User: The target is a DUF4919 domain-containing protein from Flavobacteriales, and the binder is an antibody Fv with heavy (H:) and light (L:) chains.
Target sequence: MSENDKKLIPYFQSKDLKKSDYAEIIKISNASLKEFPLNLRVMNFLGYIYHLDGNEAMANKVSHNFYGLFSAIFSSGDGRDCKTGFHVISVSHEYVVMNMLELEIASQGLSGDCDYLSLPKDKYKLPGVYFNITKLKEKGFDF
Starting binder: VH: EVQLVESGGGLMRPGGSLKLSCAASGFTFDDPNMSWVRQTPEKRLEWVAYINLILDLTYYADTEKGRFTISRDNAKNTLYLQLSSLKIEDTAMYYCVRKIPYYRYTVYWGQGTSVTVSS VL: DIKMTQSPSSMYASLGERVTFTCKASQDISNLLSWFQQRPGKSPKTLIYRASLLEDGVPSRFSGSGSGQDYSLTISSLEYEDMGVYFCLQYKNYPLTFGGGTKLELK

This is the structural model for those sequences.
Amino acid sequence: MSENDKKLIPYFQSKDLKKSDYAEIIKISNASLKEFPLNLRVMNFLGYIYHLDGNEAMANKVSHNFYGLFSAIFSSGDGRDCKTGFHVISVSHEYVVMNMLELEIASQGLSGDCDYLSLPKDKYKLPGVYFNITKLKEKGFDF
Amino acid sequence: EVQLVESGGGLMRPGGSLKLSCAASGFTFDDPNMSWVRQTPEKRLEWVAYINLILDLTYYADTEKGRFTISRDNAKNTLYLQLSSLKIEDTAMYYCVRKIPYYRYTVYWGQGTSVTVSS
Amino acid sequence: DIKMTQSPSSMYASLGERVTFTCKASQDISNLLSWFQQRPGKSPKTLIYRASLLEDGVPSRFSGSGSGQDYSLTISSLEYEDMGVYFCLQYKNYPLTFGGGTKLELK
């Protein structure tokens, strides 16, 4: 977790976001996205803050990037098997995906080479969701 | 500009079957989650069923377990609710509901379709 | 299941009056609460999402507040088109559950 992400935690948990906080949140969020451009959680929050601030142009721009990344994740697999797990590049992506699918997580762990997020027993017809973490450096054959 | 239009309601006898449809428009590229909600003649609102098309996952209210089937046809952008073994207690206005999990919106309601079950 | 208790069940108020409705959840719902209005003979219309955020196109006289288990909807200055029934909805967990409604009538 980056230092910018740590600075955002109080705001993620805040029950009383103030208009006076928006400029600082935007500043920290943009700094965080320079460090990790595909940070779904920060994109989600930044888009929300731009919307609250009335800056719909920037809210829509961040939303476009956020949903573009989701489209890529959902097209990478079906989440039903380790071989067909959704491909993500961060564990935080797994939690954002589960939130977007409105799925409650019972536990997390490994199943073979995959991350496996289990669902509450008897609440869903599916026992869990498989994810594969794709590390960008593993794709570099000249390293 | 999300629009949800339900159809397929009608008058039925107990034990009958009926298939409700919800035609959706104005959807952007990635909303996998939809529900059916009904409003009884007493005006109480009851969630009926949920579908998640990314995981092909369905979940039903306990009172409707085994009698109803939710489904979706992505090519037609249409949500369905198959009602079977209808009871007088199933009399309600049936709404499809789209929930948006991102920051802007949470819930869109359809116009409703009326189901009346009487002997 | 998360039980939603809404009060009052009905209310009479005059034009221009400030009115407040409340919903209590049986457990923490982390602001995952919506308020919606149902005018006579019409389908529900969302007013508030995430407890306090105004849906696009909803007049600014509507506001939502609260956290944890306790939430409220306020109309700052009542107008005649505000007649109808108001419901809260929690969407933290399935099954989705609703308050019993508050019927708002003009004096």
Residues are numbered sequentially along each chain. Every structure and outcome here is a structure prediction model's output, with no experiment behind it yet. Step 1 is H:D30S, made on the starting design. Tell me whether it affects how the binder binds the target.

Model: H:D30 sits in CDR-H1, where its side chain lies against the target's Y67. The swap doesn't appear to matter: predicted binding is about the same, so D30 stays. The serine has no steady contact with the target. The likely reading is that the aspartate's touch on Y67, an aromatic residue that offers it no opposite charge, was worth little to begin with.

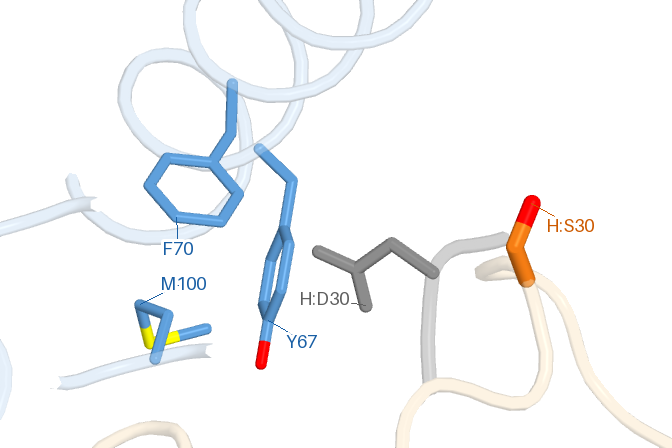
H:D30S, with the old side chain in gray, the new one in orange and the target's Y67, F70 and M100 in blue. The close-ups each come from a single predicted structure, whose polar contacts are dashed; only those that persist from model to model count as bonds in the text.

User: Step 2 is H:P101K, again on the starting design. How would it change the binder's engagement with the target?

Model: H:P101 is in CDR-H3 and rests on the target's M100, a purely nonpolar contact. The swap is predicted to strengthen engagement, so P101K is carried forward and becomes the running best. The lysine still covers M100, but it also reaches N99 and E102 and forms a salt bridge with E102. Some neighbors lose contacts, including the hydrogen bond from H:N33 to E102. The probable gain is charge: a positive side chain now meets an acidic one, which proline could never offer.

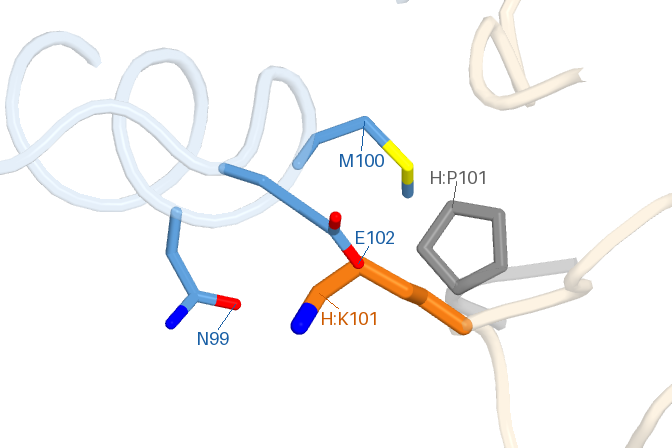
H:P101K beside the target's N99, M100 and E102.

User: Step 3 is H:Y103I, added to the running best. Give me a call: keep, cut, or indifferent?

Model: H:Y103 is also in CDR-H3. Its ring lies against the target's G47, Y48, H51 and S63, while its backbone hydrogen-bonds to N44. Keep; binding is predicted to improve by a large margin, and Y103I joins P101K in the running best. The isoleucine holds the backbone bond to N44 and now touches N44, G47, S63 and F66, letting go of Y48 and H51. The inference is that a compact, greasy side chain fits this patch between helices better than a large ring with a polar hydroxyl.

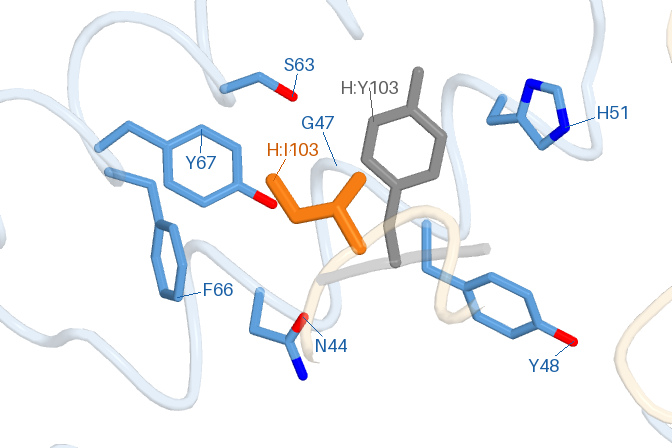
H:Y103I beside the target's N44, G47, Y48, H51, S63, F66 and Y67.

User: Step 4 is H:P32M. Could you give me your verdict: a help, a hindrance, or neither for binding the target?

Model: H:P32, in CDR-H1, sits against the target's M100. A hindrance, by prediction: binding weakens, and P32 stays. On paper the methionine does more, keeping M100 and adding F74. Meanwhile the adjacent H:N33 loses its packing against E102, and H:L57 lets go of K125. Those losses may outweigh the extra greasy contact, but the contacts alone don't settle it.

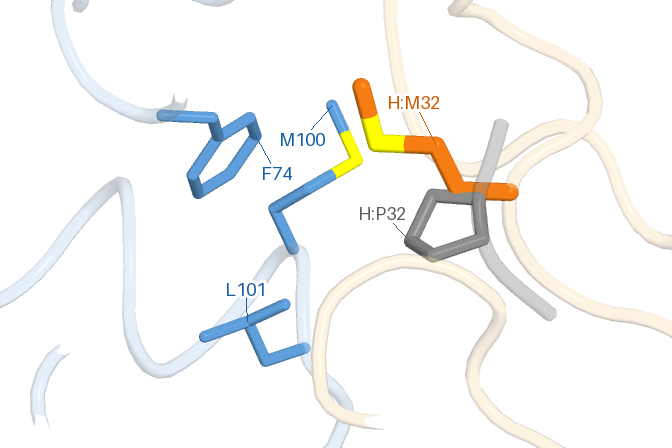
H:P32M beside the target's F74, M100 and L101.

User: Step 5 moves to the light chain with L:Y94R. I'm tempted to drop it from the panel. Would that mean missing a better binder?

Model: L:Y94 is in CDR-L3, with its ring against the target's E102. No, drop it; modelled binding declines, and the tyrosine stays. That may surprise you, because the arginine gains both a salt bridge with E102 and a hydrogen bond to that residue's backbone. One plausible reason is that E102 already has lysines from CDR-H3 close by, so another positive charge adds little, while the tyrosine's aromatic surface is lost.

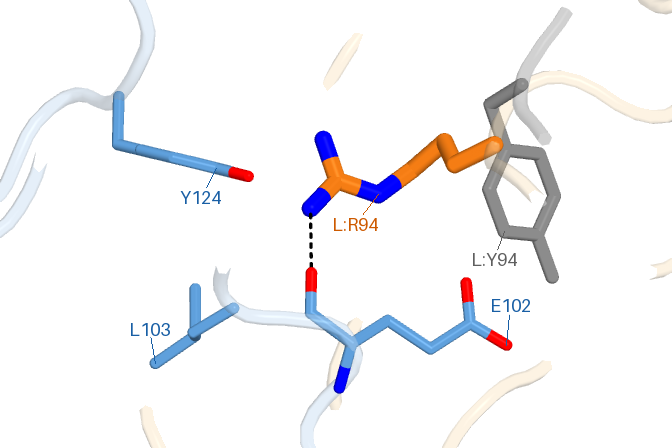
L:Y94R beside the target's E102, L103 and Y124.

User: Step 6 is L:Y49M, a framework position. Judge the variant: does binding to the target drop?

Model: L:Y49 hydrogen-bonds to the target's H51. Yes, predicted binding drops, so Y49 stays. The methionine makes no steady contact with the target, and its side chain can't replace that hydrogen bond. Several heavy-chain residues pick up new hydrogen bonds, among them H:N33 to E102, but they don't rescue the variant. Losing the polar link to H51 is the simplest explanation, though not a proven one.

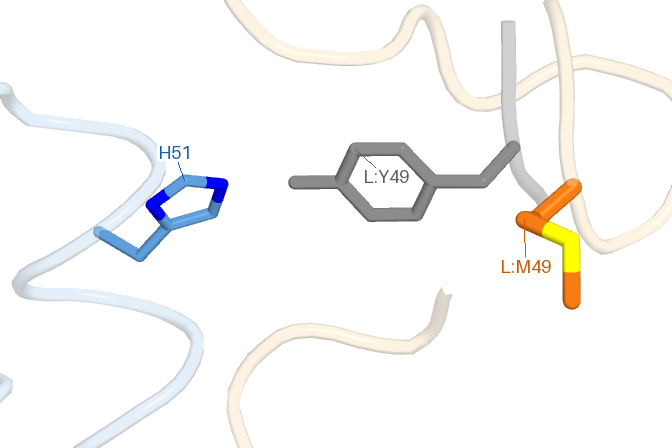
L:Y49M beside the target's H51.

User: Step 7 is L:L53N. Tell me whether it affects how the binder binds the target.

Model: L:L53 is in CDR-L2 and, in the running best, lies against the target's L52. It doesn't appear to: binding is predicted to be about the same, and the leucine stays. The asparagine still touches L52 and adds a hydrogen bond to Y48. Elsewhere, H:L55 loses L103 and H:I103 loses S63. Perhaps the new polar contact simply offsets the greasy surface given up, which would make this edge of the interface tolerant.

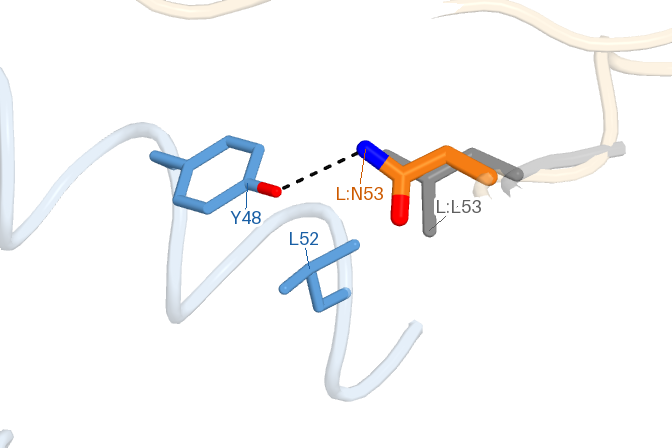
L:L53N beside the target's Y48 and L52.

User: Step 8 makes two swaps together, H:I54L and L:L53F. How would the pair change the binder's engagement with the target?

Model: H:I54, in CDR-H2, is wedged against the target's F74, F86 and L101; L:L53 still rests on L52. Together the swaps are predicted to weaken engagement badly, and neither is kept. The new H:L54 holds only F74, while L:F53 stays on L52. Nearby, H:N52 loses its hydrogen bond to the backbone of L101. The lost contacts with F86 and L101 point toward position 54, where leucine's different shape may fit less well, but the two swaps were never separated, so the blame can't be assigned.

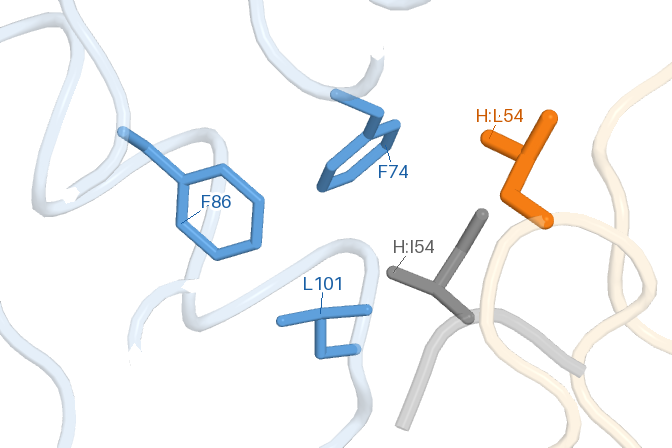
H:I54L, one of this step's two swaps, beside the target's F74, F86 and L101.

User: Step 9 is H:D31L. Give me a call: keep, cut, or indifferent?

Model: H:D31 is in CDR-H1 and only grazes the target's M100. Cut; binding is expected to worsen, and the aspartate stays. The leucine finds no steady partner on the target, and H:N33 next door loses its hydrogen bond to the backbone of M100. H:I54 and H:L55 each lose a contact too. A greasy side chain with nothing greasy to cover probably brings no benefit here, and the damage seems to lie in the neighbors.

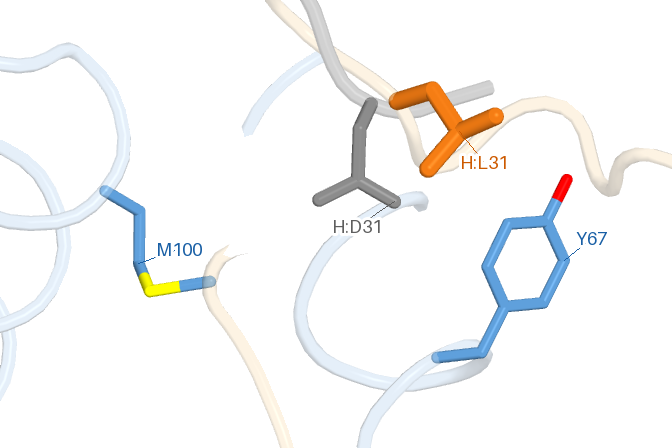
H:D31L beside the target's Y67 and M100.

User: Step 10 returns to a position already changed, with H:I103N. Could you give me your verdict: a help, a hindrance, or neither?

Model: H:I103 touches the target's N44, G47, S63 and F66, with its backbone bonded to N44. A hindrance, and a large one in the predictions, so the isoleucine stays. The asparagine keeps the backbone bond and N44, and touches Y48, but loses G47, S63 and F66. The salt bridge between H:K101 and E102 goes as well. Set beside step 3, this suggests that the patch favors a nonpolar side chain and that a polar amide is poorly matched to it.

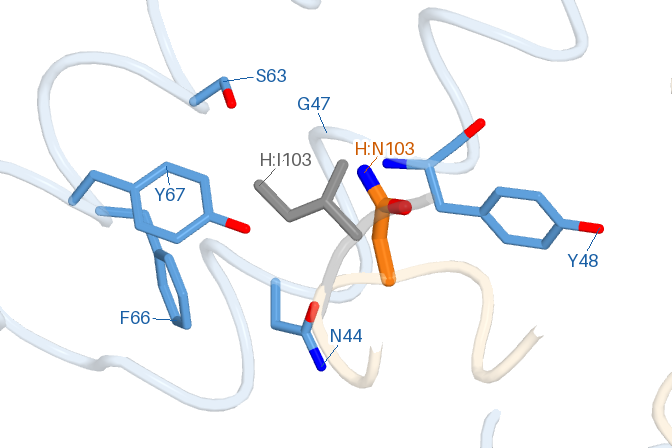
H:I103N beside the target's N44, G47, Y48, S63, F66 and Y67.

User: Step 11 is H:N52S. I'm tempted to drop it from the panel. Would that mean missing a better binder?

Model: H:N52 is in CDR-H2, and its side chain hydrogen-bonds to the backbone of the target's L101. No, drop it; predicted binding declines, and N52 stays. The serine merely brushes L101, without the bond. H:Y50 picks up a hydrogen bond to that same backbone, yet this doesn't make up the difference. Serine is polar too, but it is shorter, and probably falls short of what asparagine reaches.

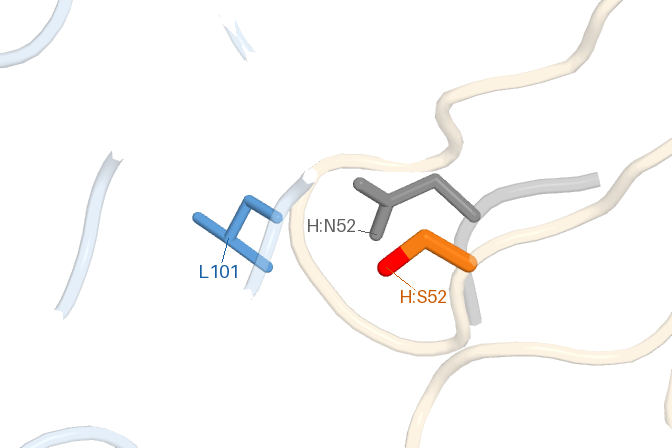
H:N52S beside the target's L101.

User: Step 12 pairs H:Y50M with H:Y102H. Judge the variant: does binding to the target drop?

Model: H:Y50, in CDR-H2, makes only slight contact with the target's L101 and E102. H:Y102, in CDR-H3, is far busier: it touches N44, F66, F70, V96, N99 and M100, and hydrogen-bonds to N99 and to the backbones of Y67 and V96. Yes, modelled binding drops sharply, and neither swap is kept. H:M50 has no steady contact. H:H102 bonds to N44 and S63 and also touches F66 and Y67, but loses F70, V96, N99 and M100. The smaller ring covers less of the target, which may be part of the cause, though the pair leaves each swap's share unknown.

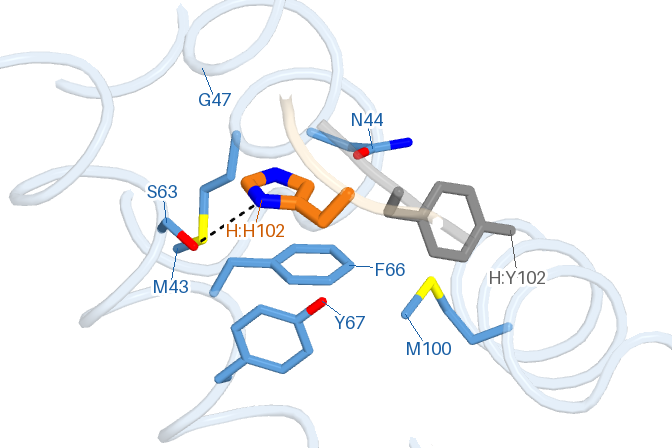
H:Y102H, one of this step's two swaps, beside the target's M43, N44, G47, S63, F66, Y67 and M100.

User: Step 13 combines H:D30E with H:Y102G. Tell me whether the pair affects how the binder binds the target.

Model: In the running best, H:D30 has no steady contact, while H:Y102 has the wide set just described. It seems to: binding is predicted to improve, and both swaps are carried forward alongside P101K and Y103I. By contact count this is unexpected, since H:G102 has only faint touches left and H:E30 just skims Y67, F70 and F74. The gains are next door: H:I100 now lies against Y67, and H:K101 bonds through its backbone to Y67 and through its side chain to the backbone of N99. Perhaps removing the bulky ring lets its neighbors sit closer, but the credit can't be divided between the two swaps.

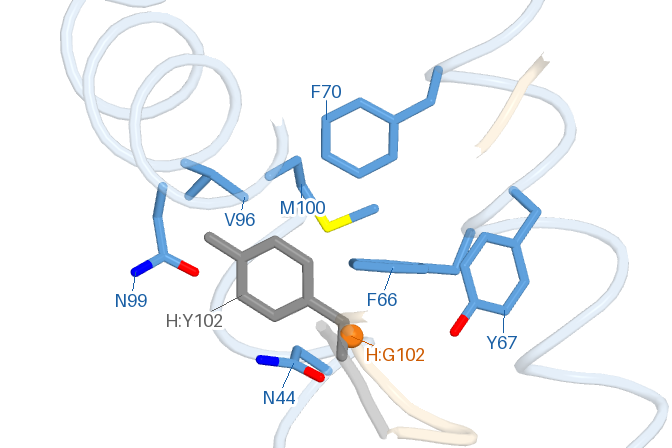
H:Y102G, one of this step's two swaps, beside the target's N44, F66, Y67, F70, V96, N99 and M100.

User: Step 14 is H:N52L, on that new running best. How would it change the binder's engagement with the target?

Model: H:N52 still hydrogen-bonds to the backbone of the target's L101. The swap is predicted to weaken engagement, so the asparagine stays. The leucine does lie against L101, but it can't form that bond, and H:N33 loses both its hydrogen bond to the backbone of M100 and its packing on E102. With step 11, the inference is that this spot needs a side chain that is both polar and long enough.

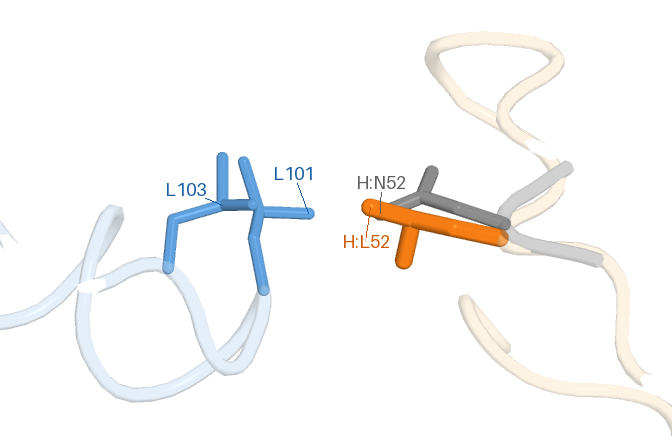
H:N52L beside the target's L101 and L103.

User: That was the last step. Which design is the overall best?

Model: The one from step 13, carrying H:D30E, H:P101K, H:Y102G and H:Y103I. Its binding is predicted to be far better than the starting design's, and the modelled interface is confident.
Final binder: VH: EVQLVESGGGLMRPGGSLKLSCAASGFTFEDPNMSWVRQTPEKRLEWVAYINLILDLTYYADTEKGRFTISRDNAKNTLYLQLSSLKIEDTAMYYCVRKIKGIRYTVYWGQGTSVTVSS VL: DIKMTQSPSSMYASLGERVTFTCKASQDISNLLSWFQQRPGKSPKTLIYRASLLEDGVPSRFSGSGSGQDYSLTISSLEYEDMGVYFCLQYKNYPLTFGGGTKLELK

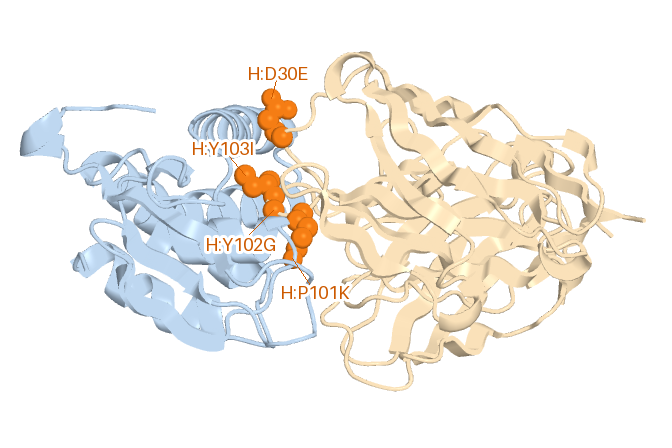
The whole final complex, with the target in pale blue, the binder in pale orange and the side chains that differ from the start as orange spheres.

User: So what does this target want from a binder?

Model: The predictions favor a heavy chain that does most of the work, with CDR-H3 at the center. At H:101 they favor lysine, whose positive charge answers the target's acidic E102, with H:K99 forming a second salt bridge there. More charge isn't automatically better, as L:Y94R shows; an aromatic side chain is favored at L:94.

At H:103, facing N44, G47, S63 and F66, they favor a compact nonpolar side chain: isoleucine did better than tyrosine, and asparagine did far worse than isoleucine. At H:52 they favor asparagine for its bond to the backbone of L101, over both the shorter serine and the nonpolar leucine. H:I54 and H:L55 cover the greasy surface around F86 and L101, and keeping isoleucine at 54 looks prudent, though its only test came paired with another swap.

At H:102, glycine appears in the best design and histidine in a poor one, each alongside a second change, so that lesson stays tentative. In CDR-H1, the predictions advise against methionine at H:32 and leucine at H:31, while H:30 looks forgiving. On the light chain, L:53 accepts leucine or asparagine. Tyrosine is favored over methionine at L:49, although the best design no longer shows its bond to H51, so that reason is uncertain.

One loose end is L:D56, which sits near the target's E56 with the same negative charge. No step tested it, but it is a reasonable place to look next.